The target was a bacterial DUF433 domain-containing protein. Its site for the binder, an antibody Fv, spanned helices and the loops adjoining them.

Target sequence: MAFDRISVDPDICQGQPTIRGTRITVAVILRMIASGMTPQEIAQDYPELTEEDVRQAAAYGAWLASEQSRPYPS

Starting antibody: VH: QVQLVQSGGGVVQPRRSLRLSCAASGFTFEASIMHWVRQAPGKGLEWVAVIIQFSDISYYADSVKGRFTVSRDNSKNTLYLQMNSLRAEDTSVYYCARGRRTKDSSGNSLRRLETWGQGTLVTVSS VL: QPVLTQPPSASGSPGQRVTISCSGSSSNIGRYGVNWYQQLPGTAPKLLIYSNNYRASGVPDRFSGSKSGTSASLAISGLQSEDEAVYYCAAMDSSGNTYYVFGGGTKLTVL

Here is the predicted structure of the unmutated complex.
């Protein structure tokens, strides 16, 4: 599975996975989802984000949680 | 009770700095969107900055971008506005406000600045 | 310079109905709807109407709001002297120039 909207850069947010071109971490997006926000609400409230960004962040989190985690492909 | 109590204003010379504080209570601070809004004497409201929930990610009005920084300390439930390189046109009453999101019975998101602080006057004059 | 346009003033006599308009764009009112804030002299703004037509807690039902496309209206019926205030429309904005925007405000005078 390719995560073309997810970026890992050691100089950005201490290497945490982020949405490419932003400082918004996958962890923050997952916390927004866990708080009851839908991808549509997140994309509406945060102009830097698209619905696809939010879906990829969720998919990335699910990939990590599967215990089949691998280095993020670039 | 949801409350926002502000402090840190005053009279300051141009090109100097000032930090405003907004102490919050009665809600889960980290999970809230927080705003700064200002009002120059005799003028209307101007949105200044927002900090999004669960993060330090922020957005700024063009008039303050590069000079002002919004931040928060979740352990103290306190919102800050660091104002650098102050100009005469920054003279205003500064309000902090809590952005709130709820849903109606049909699932529509209802967004607004529900709770406001009392305001803090910043005067920039030589 | 506000992105949302309001008349600078409005007036009415006690008991009358007054409306205050707000004109925006597809990037703000059209996409997100409108909120209305009341500012009594010398006080912080107070939320009045949110998401076009929902009244905030404690707001009497003589205050009502509506939206059509990219424009919005605040109506105050049964006008009372304590309604003398400045009224601001406001909205989120997705254009990239701002995150949130206020109208210029309408000063309501009760004659």
């Amino acid at each position: 599975m390719a995560f073309d909207r997810i970026s890992v850069d050691p100089d950005i947010c201490q290497g945490q996975p982020t949405i490419r071109g932003t400082r918004i971490t996958v962890a923050v997006i997952l916390r927004m989802i866990a708080s009851g926000m839908t991808p549509q609400e997140i994309a509406q409230d945060y102009p830097e984000l698209t619905e696809e960004d939010v879906r990829q962040a969720a998919a990335y989190g699910a990939w990590l949680a599967s215990e089949q985690s691998r280095p993020y492909p670039s | 009770q949801v409350q926002l109590v502000q402090s840190g204003g005053g009279v300051v010379q141009p090109r100097r700095s000032l930090r405003l504080s907004c102490a919050a209570s009665g809600f889960t601070f980290e999970a809230s969107i927080m705003h700064w809004v200002r009002q120059a004497p005799g003028k209307g409201l101007e949105w200044v900055a927002v900090i999004i929930q669960f993060s330090d990610i922020s957005y700024y009005a063009d008039s303050v971008k590069g000079r002002f920084t919004v931040s928060r300390d979740n352990s103290k439930n306190t919102l800050y506005l660091q104002m650098n390189s102050l100009r005469a046109e920054d003279t205003s009453v500064y309000y902090c406000a809590r952005g709130r999101r709820t849903k109606d019975s049909s699932g529509n998101s209802l967004r607004r600045l529900e709770t406001w602080g009392q305001g803090t006057l910043v005067t920039v004059s030589s | 310079q506000p992105v949302l346009t309001q008349p600078p003033s409005a007036s009415g006599s006690p008991g009358q109905r007054v409306t205050i308009s707000c004109s925006g764009s597809s990037s703000n009112i059209g996409r997100y709807g409108v909120n209305w804030y009341q500012q009594l002299p010398g006080t912080a703004p107070k939320l009045l109407i949110y998401s076009n037509n929902y009244r905030a807690s404690g707001v009497p039902d003589r205050f009502s709001g509506s939206k059509s496309g990219t424009s919005a209206s605040l109506a105050i019926s049964g006008l009372q002297s304590e309604d003398e205030a400045v009224y601001y429309c406001a909205a989120m904005d997705s254009s990239g120039n701002t995150y949130y925007v206020f109208g210029g405000g309408t000063k309501l005078t009760v004659l």

All structures and binding effects described here were inferred by computation, and none was observed experimentally. Residues are numbered sequentially along each chain, without an antibody numbering scheme.

The target's site included a largely hydrophobic group (Ile24, Val28, Met32, Met37, Tyr46 and Pro47), basic Arg23 and Arg31, and acidic Glu41, Asp45 and Glu48. Each variant was built from, and compared with, the best design so far, called the incumbent.

## Variant 1: heavy-chain 103

Heavy-chain lysine 103, salt-bridged to target Glu41, was mutated to arginine. Predicted affinity hardly changed, and the starting design stayed. Arginine kept the bridge and hydrogen-bonded to the target's Gly36 backbone, but either positive side chain apparently sufficed.

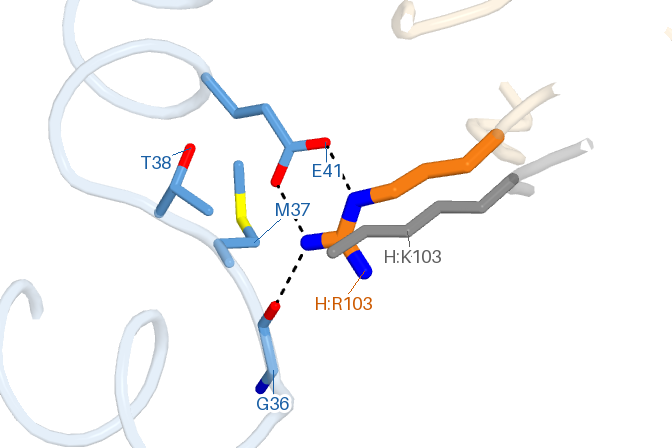
Heavy-chain lysine 103 to arginine near target Gly36 and Glu41, with the old side chain gray, the new one orange and target residues blue. These views use one predicted model apiece and draw its polar contacts as dashes; the description keeps to bonds found in a majority of the models.

## Variant 2: heavy-chain 33, 53 and 109

The heavy-chain mutations were isoleucine 33 to leucine, glutamine 53 to arginine and serine 109 to aspartate. The isoleucine had grazed target Tyr46, the glutamine had contacted Met32 and Tyr46, and the serine had hydrogen-bonded to Glu41.

The variant came out far behind in the prediction. No reliable pose emerged, though aspartate beside the acidic Glu41 was one plausible cost.

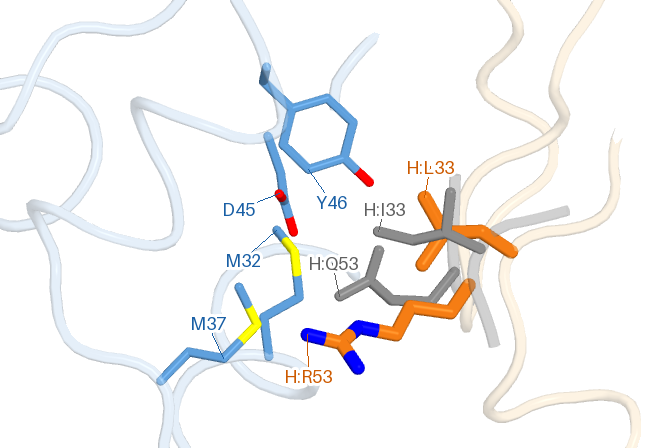
Heavy-chain glutamine 53 to arginine and isoleucine 33 to leucine, near target Met32 and Tyr46.

## Variant 3: heavy-chain 59, 101 and 103

Heavy-chain tyrosine 59 went to glycine, arginine 101 to leucine and lysine 103 to asparagine. The tyrosine had engaged target Tyr46 and Glu48, and both basic residues had paired with Glu41.

Predicted affinity decreased sharply, and the antibody could not be placed with confidence. Removing an aromatic ring and both charges probably stripped away too much at once.

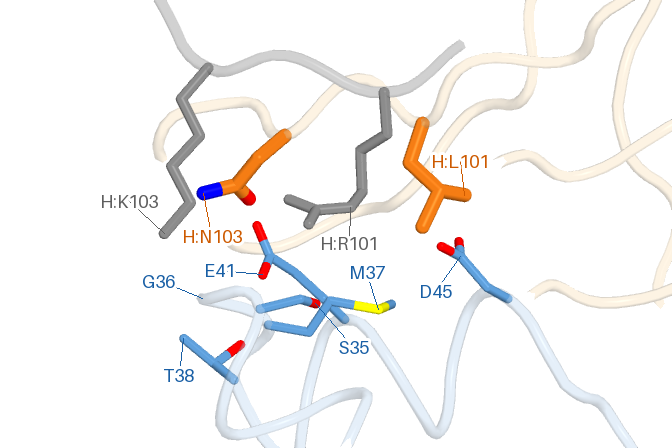
Heavy-chain arginine 101 to leucine and lysine 103 to asparagine, overlaid on the earlier pose near target Met37 and Glu41.

## Variant 4: heavy-chain 33, light-chain 99 and 100

Heavy-chain isoleucine 33 to asparagine was combined with light-chain tyrosine 99 to arginine and tyrosine 100 to arginine. The isoleucine had brushed target Tyr46. Light-chain Tyr99 had lain against target Asp45 and Pro47, bonding to the Asp45 backbone, while its neighbor had no lasting contact.

The modelled interaction got much stronger, making this the incumbent. Heavy-chain Asn33 hydrogen-bonded to target Asp45, and heavy-chain Arg111 gained a bond to the target's Glu41 backbone. Neither new arginine touched the target steadily. A polar partner for Asp45 and extra positive charge near an acidic surface may both have helped, but their effects were not separated.

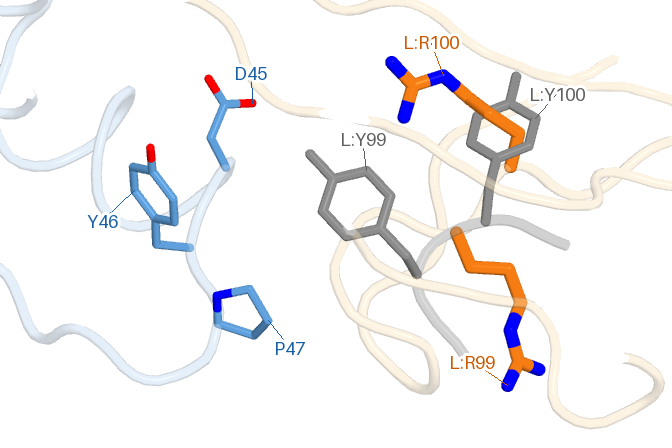
Light-chain tyrosines 99 and 100 to arginine, near target Asp45, Tyr46 and Pro47.

## Variant 5: heavy-chain 30, 52 and 109

Heavy-chain glutamate 30 was changed to aspartate, isoleucine 52 to tyrosine and serine 109 to proline. The glutamate had paired with target Arg31, the isoleucine had rested on Asp45 and Tyr46, and the serine had bonded to Glu41.

Together these were expected to reduce affinity greatly. Aspartate kept the salt bridge and tyrosine bonded to the target's Asp45 backbone, but proline had no hydroxyl for Glu41. Heavy-chain Asn33 and Ser55 also lost their hydrogen bonds, perhaps through crowding by the tyrosine.

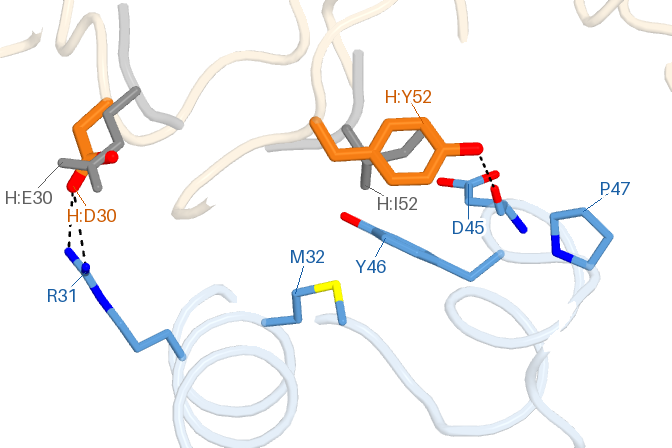
Heavy-chain isoleucine 52 to tyrosine and glutamate 30 to aspartate, near target Arg31, Asp45 and Tyr46.

## Variant 6: light-chain 98

Light-chain threonine 98, which had no persistent target contact, was mutated to tyrosine. A large decrease in predicted affinity followed. The ring settled against target Asp45, Tyr46 and Pro47, so the contacts did not explain the loss.

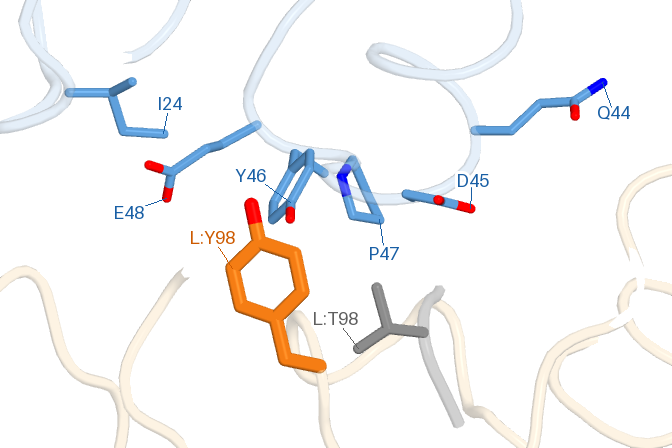
Light-chain threonine 98 to tyrosine, near target Asp45, Tyr46 and Pro47.

## Variant 7: heavy-chain 55

Heavy-chain serine 55, which touched target Val28 and hydrogen-bonded to Tyr46, went to glycine. This came out ahead in the prediction and became the incumbent. Glycine only skimmed Val28, so the benefit may have come from backbone freedom that let the loop sit more comfortably.

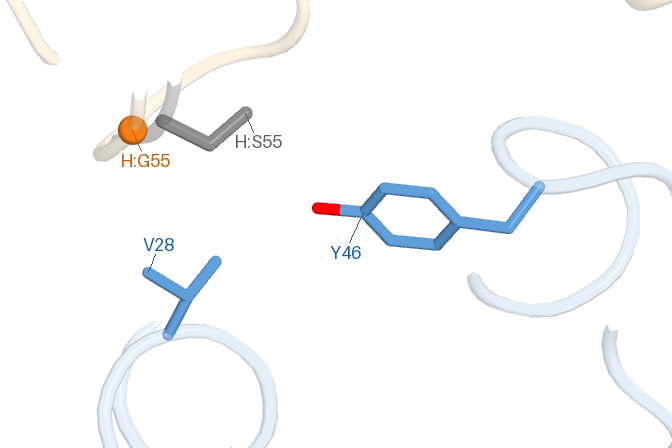
Heavy-chain serine 55 to glycine, near target Val28 and Tyr46.

## Variant 8: heavy-chain 53

Heavy-chain glutamine 53, resting against target Met32, was shortened to asparagine. The modelled interaction got much weaker. Asparagine made no stable contact, while heavy-chain Glu30 and Ile57 lost their hold on target Arg31 and Arg23, respectively. Glutamine's reach seemed to help seat the surrounding loops.

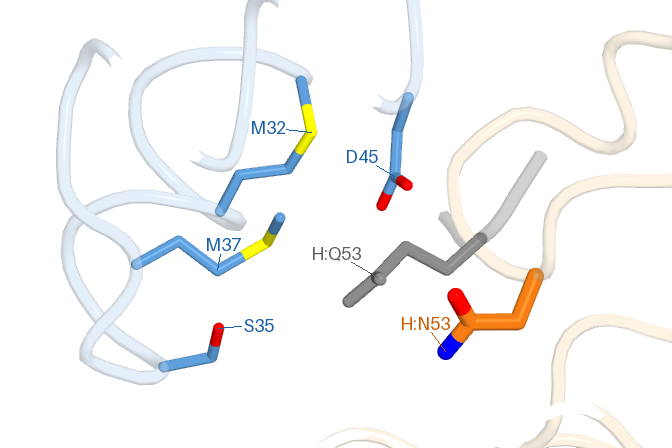
Heavy-chain glutamine 53 to asparagine, near target Met32 and Met37.

## Variant 9: heavy-chain 33, 54 and 59

Heavy-chain asparagine 33 went to tyrosine, phenylalanine 54 to glutamate and tyrosine 59 to phenylalanine. The asparagine had bonded to target Asp45 and the tyrosine to Glu48, while the phenylalanine had covered Val28, Arg31, Met32 and Ser35.

Predicted affinity decreased steeply, with no dependable pose. Placing a charge on a largely hydrophobic patch was a likely penalty, as was removing the hydrogen-bonding amide and hydroxyl.

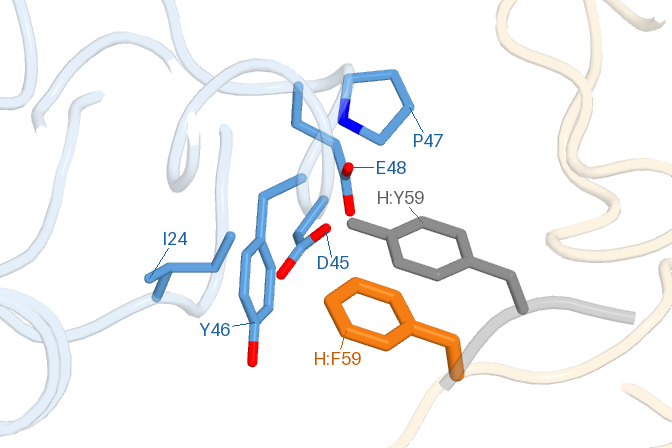
Heavy-chain tyrosine 59 to phenylalanine, near target Tyr46, Pro47 and Glu48.

## Variant 10: light-chain 98

Light-chain threonine 98, which by now leaned on target Asp45, was mutated to serine. The prediction put the two about level, and threonine stayed. Serine made no steady contact, suggesting that this one contributed little.

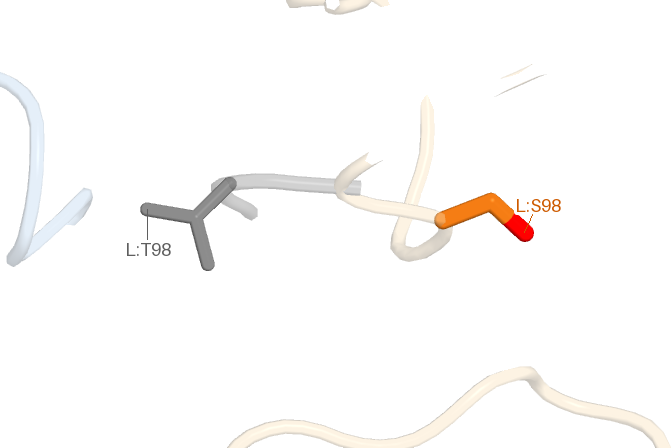
Light-chain threonine 98 to serine, with the old binder overlaid on the new pose and no target residue near enough to draw.

## Variant 11: heavy-chain 55 and 59, light-chain 98

Heavy-chain glycine 55 to phenylalanine and tyrosine 59 to serine accompanied light-chain threonine 98 to leucine. The glycine had grazed target Val28, the tyrosine had spanned Tyr46 to Glu48, and the threonine had touched Asp45.

The combination was expected to reduce affinity substantially. Phenylalanine met target Ala27, Val28 and Arg31, and leucine met Asp45 and Tyr46, but serine found no lasting partner. The antibody shifted, and heavy-chain Glu30 and Asn33 lost their polar contacts. The new packing apparently could not replace what was disrupted.

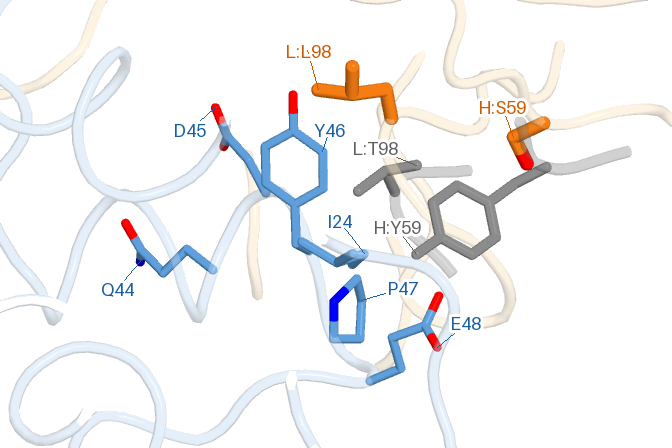
Heavy-chain tyrosine 59 to serine and light-chain threonine 98 to leucine, near target Asp45, Tyr46 and Glu48.

## Variant 12: heavy-chain 33

Heavy-chain asparagine 33, hydrogen-bonded to target Asp45, was changed to phenylalanine. This variant fell far behind in the prediction. The ring scarcely reached target Asp45 and Tyr46, and heavy-chain Glu30, Ile52 and Gln53 all lost contacts. A compact polar side chain appeared better suited to the nearby carboxylate.

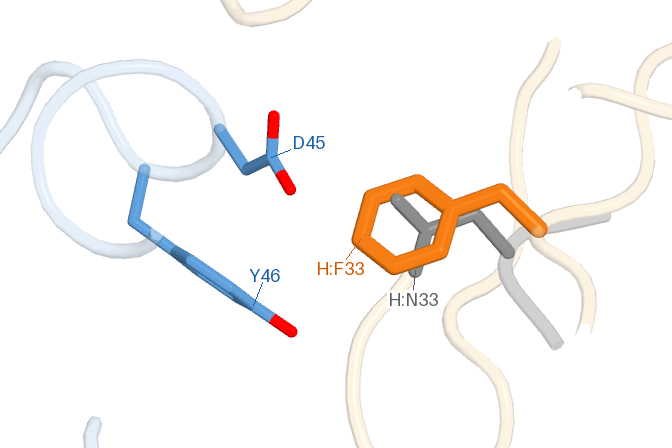
Heavy-chain asparagine 33 to phenylalanine, near target Asp45 and Tyr46.

## Variant 13: heavy-chain 52, 53 and 55

Heavy-chain isoleucine 52 went to leucine, glutamine 53 to methionine and glycine 55 back to serine. The isoleucine had touched target Asp45 and Tyr46, the glutamine Met32, and the glycine, faintly, Val28.

The modelled interaction got weaker, although leucine kept the same partners, methionine added target Met37 and serine bonded to Tyr46 again. Given variant 7, restoring serine probably contributed to the loss.

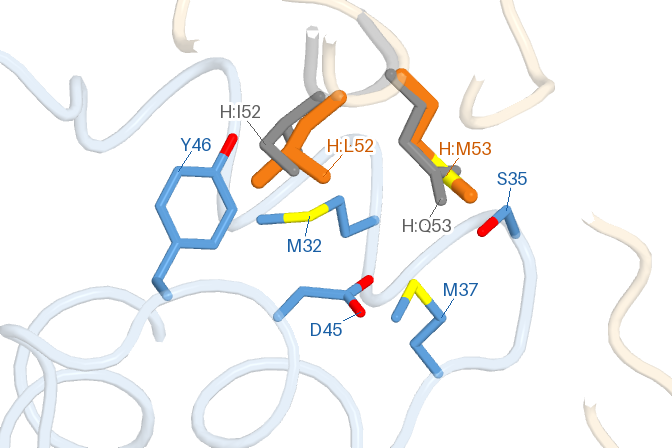
Heavy-chain glutamine 53 to methionine and isoleucine 52 to leucine, near target Met32, Met37 and Tyr46.

## Variant 14: heavy-chain 101

Heavy-chain arginine 101, which lay against target Met37 and salt-bridged Glu41, was mutated to glutamate. Predicted affinity decreased. The new carboxylate sat close to target Glu41 and Asp45, making repulsion the likely cause, and heavy-chain Arg111 lost its bond to target Gln44.

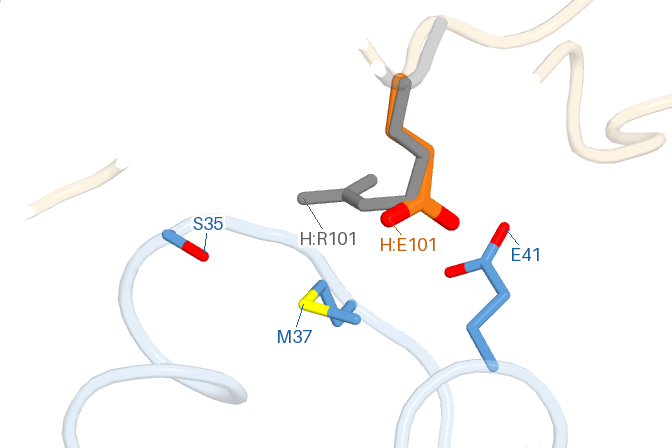
Heavy-chain arginine 101 to glutamate, near target Met37 and Glu41.

## Variant 15: heavy-chain 101

Heavy-chain arginine 101, still engaging target Met37 and Glu41, went instead to glutamine. Expected affinity was essentially unchanged, so arginine remained. Glutamine hydrogen-bonded to Glu41, suggesting that a neutral donor could stand in for the salt bridge.

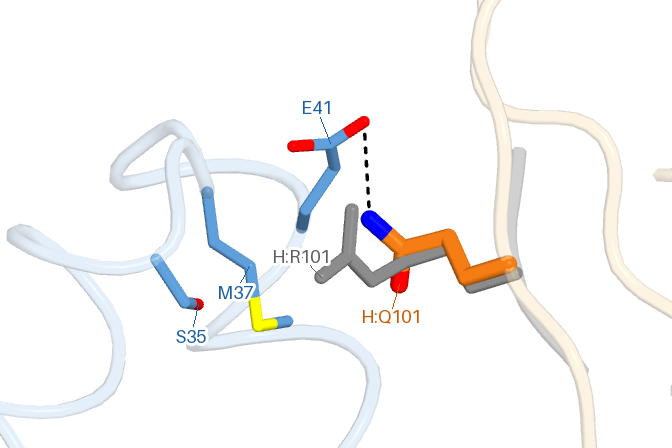
Heavy-chain arginine 101 to glutamine, near target Met37 and Glu41.

## Variant 16: heavy-chain 32, 57 and 58

Heavy-chain serine 32 was mutated to tyrosine, isoleucine 57 to leucine and serine 58 to lysine. Only the isoleucine had made steady contact, with target Arg23, Ile24 and Tyr46.

The modelled interaction became far weaker. Leucine missed Arg23, and neither tyrosine nor lysine engaged the target. The pose moved, breaking the polar contacts of heavy-chain Glu30 and Asn33, possibly because added bulk or altered branching reshaped the loops.

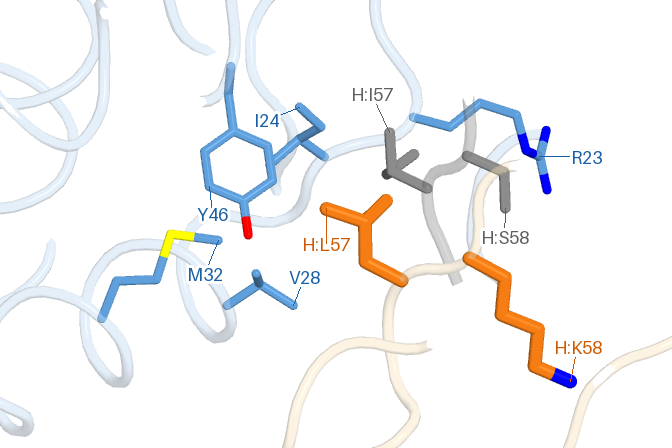
Heavy-chain isoleucine 57 to leucine and serine 58 to lysine, near target Arg23, Ile24 and Tyr46.

## The resulting design

Variant 7 was the best overall, far ahead of the start in the prediction and with a confidently modelled interface. It carried heavy-chain isoleucine 33 to asparagine and serine 55 to glycine, plus light-chain tyrosines 99 and 100 to arginine.

Final antibody: VH: QVQLVQSGGGVVQPRRSLRLSCAASGFTFEASNMHWVRQAPGKGLEWVAVIIQFGDISYYADSVKGRFTVSRDNSKNTLYLQMNSLRAEDTSVYYCARGRRTKDSSGNSLRRLETWGQGTLVTVSS VL: QPVLTQPPSASGSPGQRVTISCSGSSSNIGRYGVNWYQQLPGTAPKLLIYSNNYRASGVPDRFSGSKSGTSASLAISGLQSEDEAVYYCAAMDSSGNTRRVFGGGTKLTVL

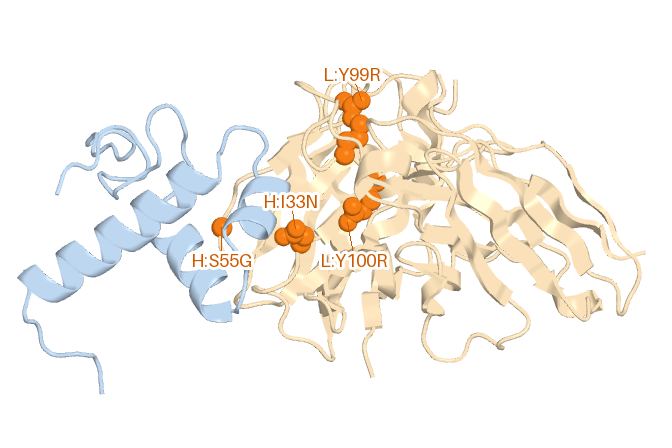
The final complex, with the target pale blue, the binder pale orange and side chains differing from the start as orange spheres.

The predictions favored an interface carried mainly by the heavy chain. Its hydrophobic Ile52, Phe54 and Ile57, with Tyr59 and the long Gln53, covered the target's patch around Met32 and Tyr46. At the charged residues, heavy-chain Glu30 paired with target Arg31, while heavy-chain Asn33 and Arg111 held target Asp45. Target Glu41 was served by heavy-chain hydrogen-bond donors: arginine or glutamine at 101, lysine or arginine at 103, and serine at 109. Glycine was preferred to serine at heavy-chain 55, and light-chain Arg99 and Arg100 were favored as a set with heavy-chain Asn33.

Single mutations argued against an aromatic ring at heavy-chain 33 or light-chain 98, a shorter side chain at heavy-chain 53, and an acid at heavy-chain 101. Overall, the predictions favored matching the target's acidic residues with polar or basic partners while leaving the hydrophobic packing intact.